Student: A tyrosine stands out at this site, on a helix and followed by a leucine and a pair of asparagines. It belongs to our target, a PIN domain nuclease from Flavobacterium sp.

The target sequence is: MYLLDTNAIIDYLNNKLSSETNILMDNISIPQISIATRIELSILPNADEKQIEIINQYISYCTVFELTEDVVLKIIEIRKKYKIRDFDSIIAATALVHKLTLITSDKDFNNIRKLKIIAPNKL

The starting binder, a nanobody, is: QVQLVESGGGSVQAGGSLRLSCVASGDIPSISYMGWFRQAPGKEREGVAALFAKFGITYYADSVKGRFTVSLDNAKNTVYLQMNSLKPEDTALYYCAARVVNDLLSDLLGNYDYWGQGTQVTVSA

Structure prediction before any mutation:
Amino acid sequence: MYLLDTNAIIDYLNNKLSSETNILMDNISIPQISIATRIELSILPNADEKQIEIINQYISYCTVFELTEDVVLKIIEIRKKYKIRDFDSIIAATALVHKLTLITSDKDFNNIRKLKIIAPNKL
Amino acid sequence: QVQLVESGGGSVQAGGSLRLSCVASGDIPSISYMGWFRQAPGKEREGVAALFAKFGITYYADSVKGRFTVSLDNAKNTVYLQMNSLKPEDTALYYCAARVVNDLLSDLLGNYDYWGQGTQVTVSA
Repeated sequence: MYLLDTNAIIDYLNNKLSSETNILMDNISIPQISIATRIELSILPNADEKQIEIINQYISYCTVFELTEDVVLKIIEIRKKYKIRDFDSIIAATALVHKLTLITSDKDFNNIRKLKIIAPNKL
Repeated sequence: QVQLVESGGGSVQAGGSLRLSCVASGDIPSISYMGWFRQAPGKEREGVAALFAKFGITYYADSVKGRFTVSLDNAKNTVYLQMNSLKPEDTALYYCAARVVNDLLSDLLGNYDYWGQGTQVTVSA
């Protein structure tokens, strides 16, 4: 089971993923995202009105994980142990609590213990 | 190896409605999304509406938003364009197109892989 970050979704919708990763993404019946990713997708700085409309429709098909107490406690644990951005700590905590493999190109997640990561292959 | 056949074109007075159909056959599972395009005489072909088949994600050109609706009937492999409140400027040859590549955010009017022959829509004042 997978948790998708913002860039993985954008690259998927823009056909910038490798063929192997596109097949993986195509086989996900219900995409799963954290609340942090839900916010980031809605505020993309370079997206025009048409692109925002398409992204919002994609979000409506996603499962969006809420900030439950167990996720909040995990965020606190991660922030105390690792130097990581606020939104990234939400993403990592969500993946750990729900036992999901995070699909991301962001290497900042690689240092988080027990977090399973798949990096999209662009070459 | 996808064939597209449009139907439903015709003549109508302004304010009227038409429903275009596009029946797809062949390698249907490879299609990422389908679109409707139109070309008026002396004009470049333009995108009208698109549908990403997997999730039913839709896009509409500003000139038709609120008046046109694209939909899919998976059982019949048919995409529809419901055109309401038609205007003389909607007069054009309408094409159905299909794309294999998932490229929803970069170029919705880019290269489509398969094209129908078109169906004429004429809207009189």

How should I read the comparisons?

Tutor: Every structure and binding effect here is a model's prediction, and none is an experimental finding. Each variant is built on the best design so far, called the reference, and compared with it. Residues are numbered sequentially along each chain, without an antibody numbering scheme.

Student: Is the S106P variant, in the binder's CDR3, predicted to be the better binder?

Tutor: No, it is predicted to be worse. Proline restricts the backbone and removes its NH donor, which may not suit this loop. Neither design has a reliable pose, though, so contacts cannot tell us. The starting design remains the reference.

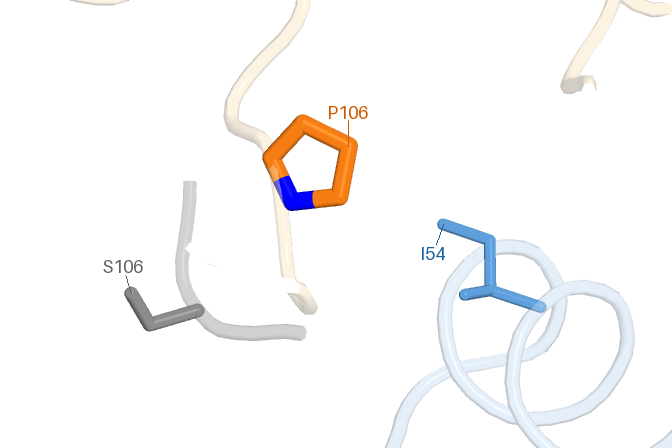
S106P near target I54, with the old binder laid onto the new pose, the old side chain gray, the new one orange and target residues blue. Only one of the repeated predictions is pictured each time, with dashes for its possible hydrogen bonds; the text follows the consensus of the predictions, so the two can differ.

Student: Would V101A, also in CDR3, make the binder better?

Tutor: Probably not; it looks about unchanged. Trimming valine to alanine leaves the binding mode just as uncertain, and the mutation is not kept.

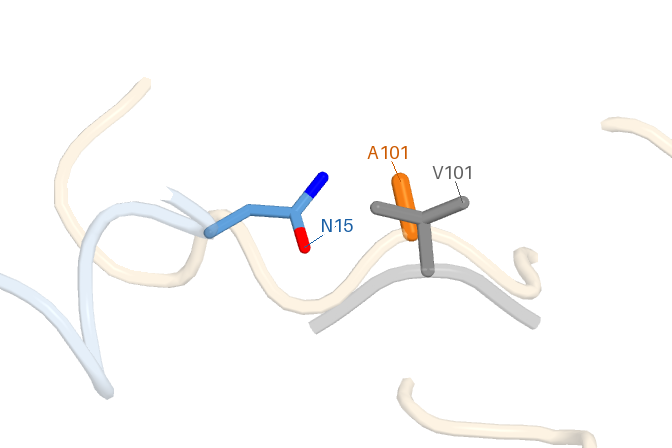
V101A beside target N15.

Student: Does N102H, next along the loop, give better affinity than the reference has?

Tutor: Yes, better predicted affinity, and a credible pose emerges. The asparagine has no dependable contacts to compare, but binder H102 lies against target Y12 and hydrogen bonds to its backbone. Histidine offers a flat ring and polar nitrogens, which plausibly suits a spot with both an aromatic side chain and accessible backbone. This variant becomes the reference.

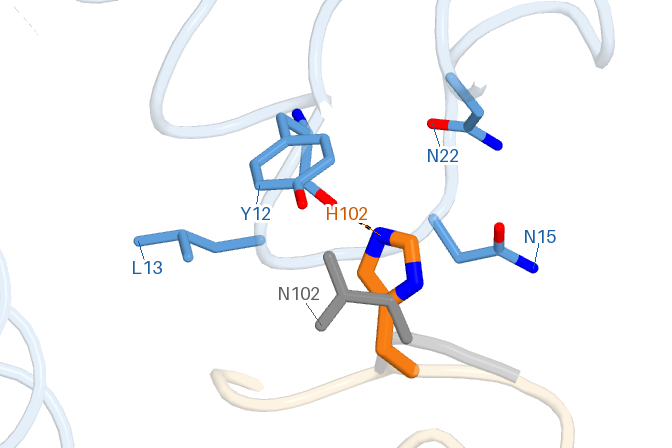
N102H with target Y12, L13, N15 and N22.

Student: With F55R and T58I together in CDR2, is binding tightened or loosened?

Tutor: Greatly loosened, by the prediction, and the pose becomes unreliable. In the reference, binder F55 rests against target P31, Y58 and Y61, and its backbone hydrogen bonds to Y61. Binder T58 bonds through its backbone to target Q57. Putting charged arginine on that ring-lined surface seems the likelier problem, but the pair cannot be separated. Neither is kept.

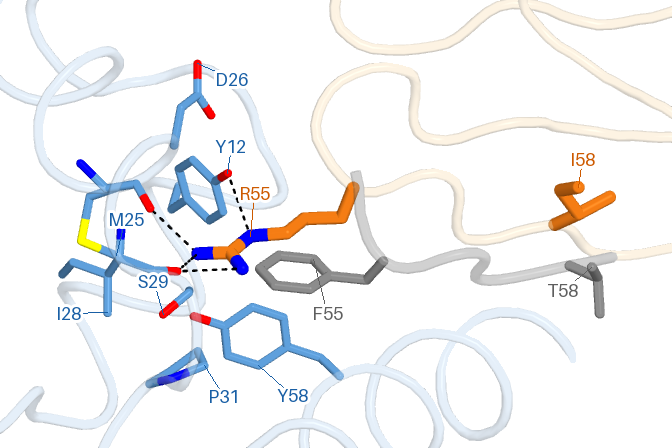
F55R and T58I with target Y12, M25, D26, I28, S29, P31 and Y58.

Student: Is binding lost with H102Y?

Tutor: No, it is predicted to be roughly preserved. Tyrosine keeps the hydrogen bond to the backbone of target Y12, but leans on target L13 and N15 instead of Y12.

CDR2 adjusts too. Binder K54 swaps a hydrogen bond to the backbone of target D26 for a salt bridge with that residue, and binder F55 trades target P31 for Y12. Binder G56 gains a backbone hydrogen bond to target Y61, while binder I57 loses touch with target Y58. These exchanges appear to cancel, and H102 stays.

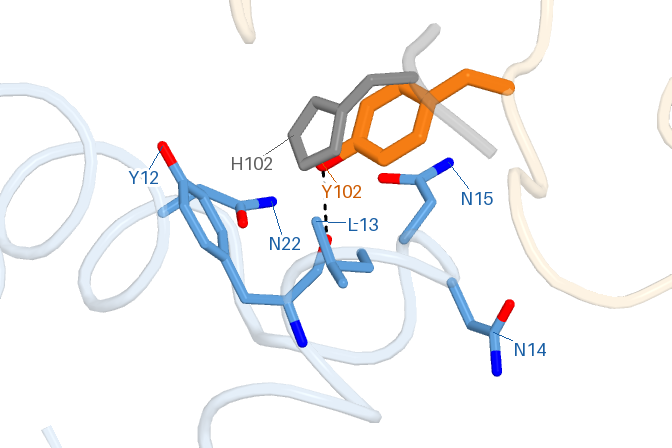
H102Y with target Y12, L13, N14, N15 and N22.

Student: Is the S106G variant predicted to be the better binder?

Tutor: Yes, predicted better. The serine only grazes target N14, and glycine has no consistent contact here, so direct contacts do not explain the gain. Glycine may let CDR3 bend more comfortably, which would also fit the poor result with proline. S106G joins the reference.

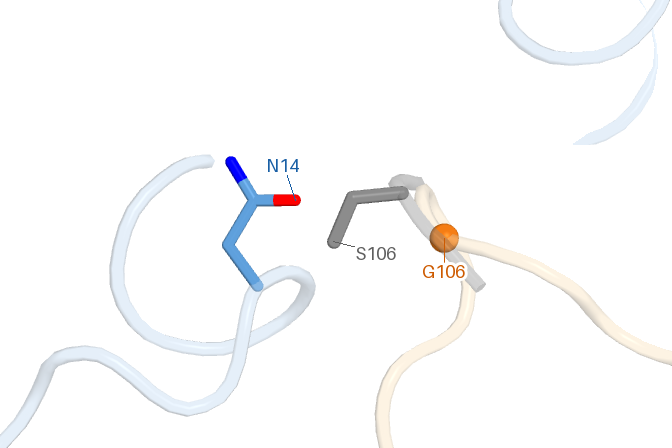
S106G beside target N14.

Student: Would F55T make the binder better?

Tutor: Probably not; it looks far worse. Binder F55 by now spans target Y12, P31, Y58 and Y61, whereas with threonine no trustworthy pose remains. A small, polar side chain presumably cannot cover that broad patch of rings. As a single mutation, this shows how much the prediction depends on position 55. Phenylalanine stays.

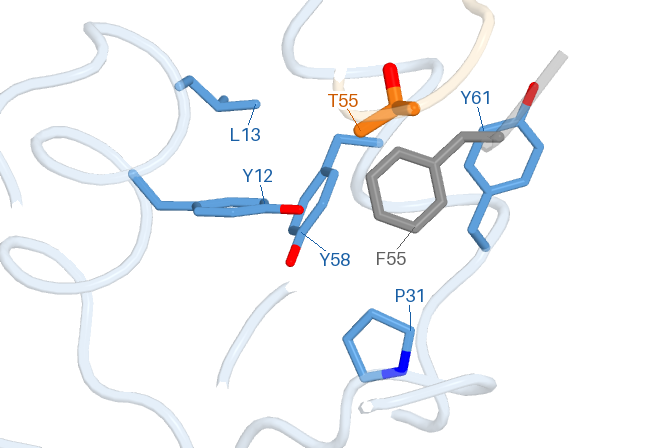
F55T with target Y12, L13, P31, Y58 and Y61.

Student: Do Y33I in CDR1 and V101K in CDR3 together give better affinity than the reference has?

Tutor: Yes, the computed affinity is better. Binder position 33 makes no lasting target contact with either side chain, and position 101 just brushes target N15 as valine or lysine. Elsewhere, binder I57 gains packing against target Y61. The benefit may be indirect, through the way the loops sit, and neither mutation can claim it alone. Both go forward.

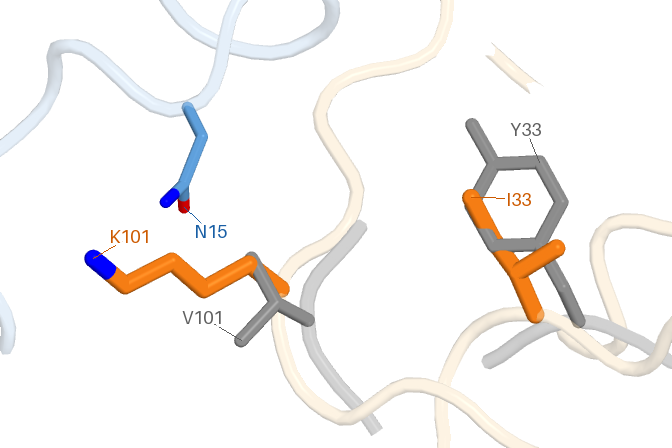
V101K and Y33I, with target N15.

Student: With I57V in CDR2, is binding tightened or loosened?

Tutor: Loosened, by the look of the model. Binder I57 sits against target I54, Q57, Y58 and Y61. Valine, one carbon smaller, keeps the others but no longer reaches Y58. The inference is that isoleucine fills the space along this helix more fully, and it remains in the reference.

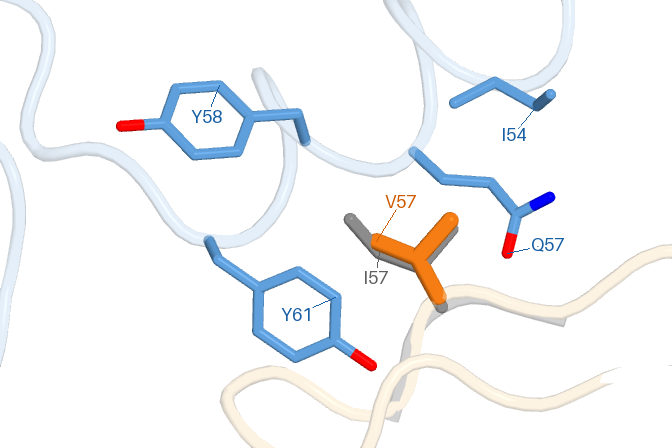
I57V with target I54, Q57, Y58 and Y61.

Student: Is binding lost with K54A in CDR2 plus L109F in CDR3?

Tutor: No, the prediction is a gain. Binder K54 touches target D26 and hydrogen bonds to its backbone; alanine keeps the touch without the bond. Binder position 109 has no settled target contact before or after.

Around them, binder F55 picks up packing on target Y12, binder Y59 meets target I54, and binder H102 gains a backbone-to-backbone hydrogen bond with target N15. Removing a long, flexible lysine might let the loops settle, but the phenylalanine could be responsible instead. The pair enters the reference.

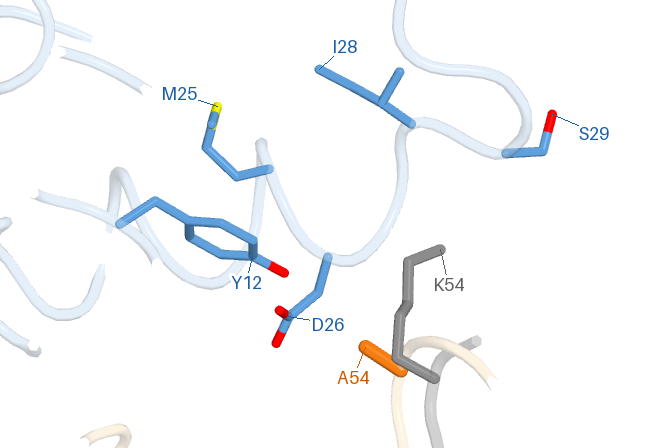
K54A with target Y12, M25, D26, I28 and S29.

Student: Is the variant combining I57V with L104F in CDR3 predicted to be the better binder?

Tutor: No, it is predicted to be far worse. Valine this time retains the isoleucine's contacts with target I54, Q57 and Y58. Binder L104 rests on target I54 and pairs its backbone with that of target L13. Phenylalanine loses that pairing, spreads over target I10, L13, Q51, I54 and I55, and makes backbone hydrogen bonds to target N14 and Q51.

The pose moves as well. Binder F52 goes from target Y12 to I54, binder A54 goes from target D26 to Y12, binder F55 leaves target Y61, and binder S30 gains a backbone hydrogen bond to target N15. The bulky ring may pull the binder out of register, although I57V is already unfavorable alone. A residue can touch more of the target while the whole design fares worse. Both mutations are dropped.

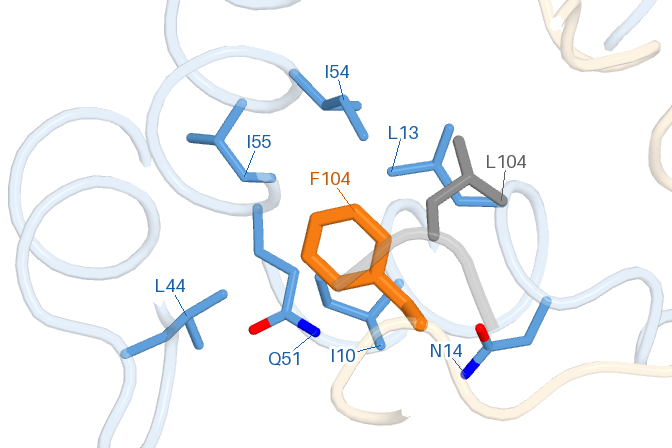
L104F with target I10, L13, N14, L44, Q51, I54 and I55, the old binder laid onto the new pose.

Student: Would F55Y with H102Q make the binder better?

Tutor: Probably not; predicted binding looks about the same. Binder Y55 keeps the packing on target Y12, P31, Y58 and Y61. It adds hydrogen bonds to the backbone of target M25 and I28, and one from its own backbone to Y61.

Binder Q102 preserves histidine's packing on target Y12 and its bonds to the backbone of Y12 and N15, but gives up contact with target N22 and a hydrogen bond to target D26. A gain may offset a loss, or both mutations may be neutral. The reference stands.

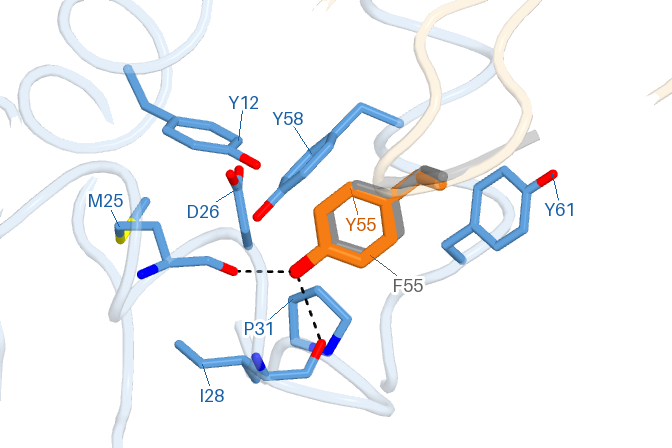
F55Y with target Y12, M25, D26, I28, P31, Y58 and Y61.

Student: Do L105F and G106L, neighbors in CDR3, give better affinity than the reference has?

Tutor: No, far poorer predicted affinity, with no dependable pose. In the reference, binder L105 nestles among target I10, L13, N14, Q51, I54 and I55, while its backbone hydrogen bonds to target L13, K50 and Q51. The backbone of binder G106 now also bonds to target K50. Enlarging both residues probably crowds this snug turn, though either could be at fault. Neither is retained.

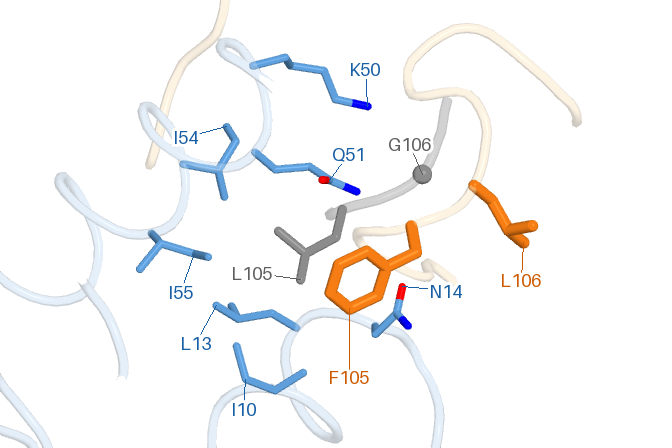
L105F and G106L with target I10, L13, N14, K50, Q51, I54 and I55, the variant laid onto the earlier design's pose.

Student: With G106P alone, is binding tightened or loosened?

Tutor: Greatly loosened, according to the model. The pose becomes uncertain, so the backbone hydrogen bond from binder G106 to target K50 can no longer be placed. Proline fares poorly here against both serine and glycine, suggesting that the turn needs a backbone shape its ring forbids. Glycine stays.

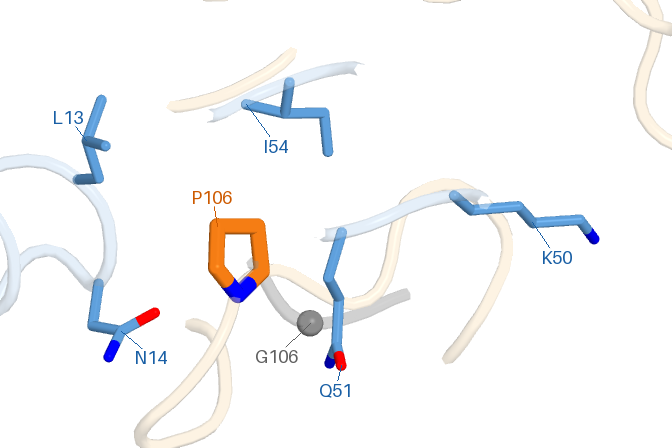
G106P with target L13, N14, K50, Q51 and I54.

Student: Is binding lost with F55L?

Tutor: Yes, predicted binding declines, though a pose survives. Leucine keeps target Y58 and makes a backbone hydrogen bond to target Y61, but loses the packing on Y12, P31 and Y61. In CDR3, binder H102 exchanges its backbone pairing with target N15 for another hydrogen bond to that residue, binder D103 meets target N14, and binder L105 loses its backbone pairing with target L13. Hydrophobicity alone seems insufficient at position 55, where a broad, flat ring does better. The mutation is not kept.

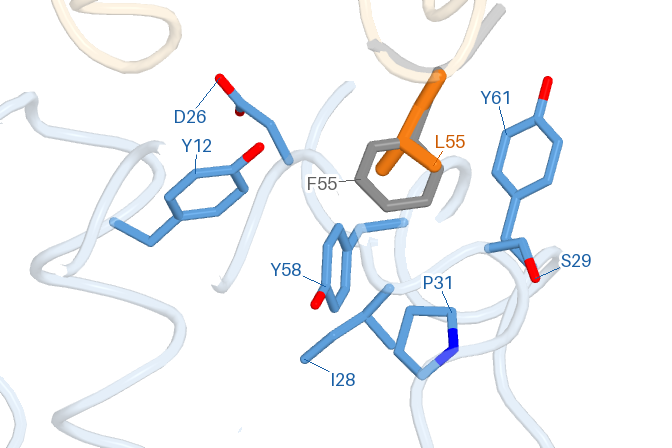
F55L with target Y12, D26, I28, S29, P31, Y58 and Y61.

Student: Which design comes out best overall?

Tutor: The one carrying Y33I, K54A, V101K, N102H, S106G and L109F. It is predicted to bind far better than the start, with a confidently modelled interface.

Its sequence is: QVQLVESGGGSVQAGGSLRLSCVASGDIPSISIMGWFRQAPGKEREGVAALFAAFGITYYADSVKGRFTVSLDNAKNTVYLQMNSLKPEDTALYYCAARVKHDLLGDLFGNYDYWGQGTQVTVSA

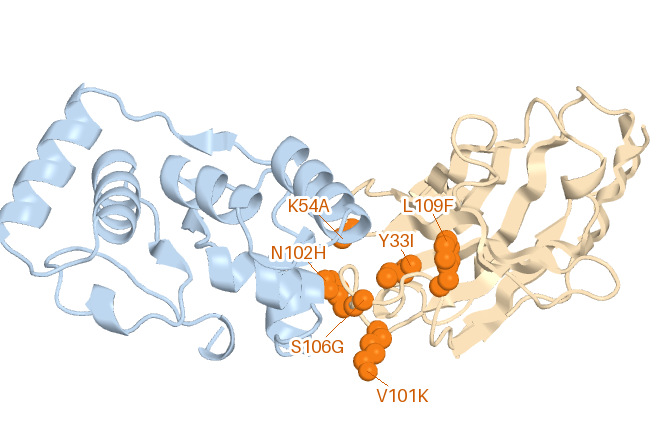
The whole final complex, with the target pale blue, the binder pale orange and side chains that differ from the start as orange spheres.

Student: So what does this target want from a binder?

Tutor: In CDR2, the predictions favor an aromatic ring at binder position 55, covering target Y12, P31, Y58 and Y61: phenylalanine, or possibly tyrosine. They prefer isoleucine to valine at binder position 57, against target I54, Q57 and Y58. Binder F52 adds packing on target Y12, binder Y59 lies on target K50, E53 and I54, and framework K65 forms a salt bridge with target E53, though no variant tests these residues.

In CDR3, they favor a polar side chain at binder position 102 that reaches the backbone of target Y12. Histidine does better than asparagine, tyrosine is comparable to histidine, and so is glutamine when paired with F55Y. Binder L104 and L105 bond to the backbone of target L13 and cover the hydrophobic surface around target I54, followed by flexible glycine at binder position 106.

They disfavor non-aromatic replacements at binder position 55 and proline at 106. Extra bulk at binder positions 104 to 106 also looks risky, although that evidence comes only from paired mutations.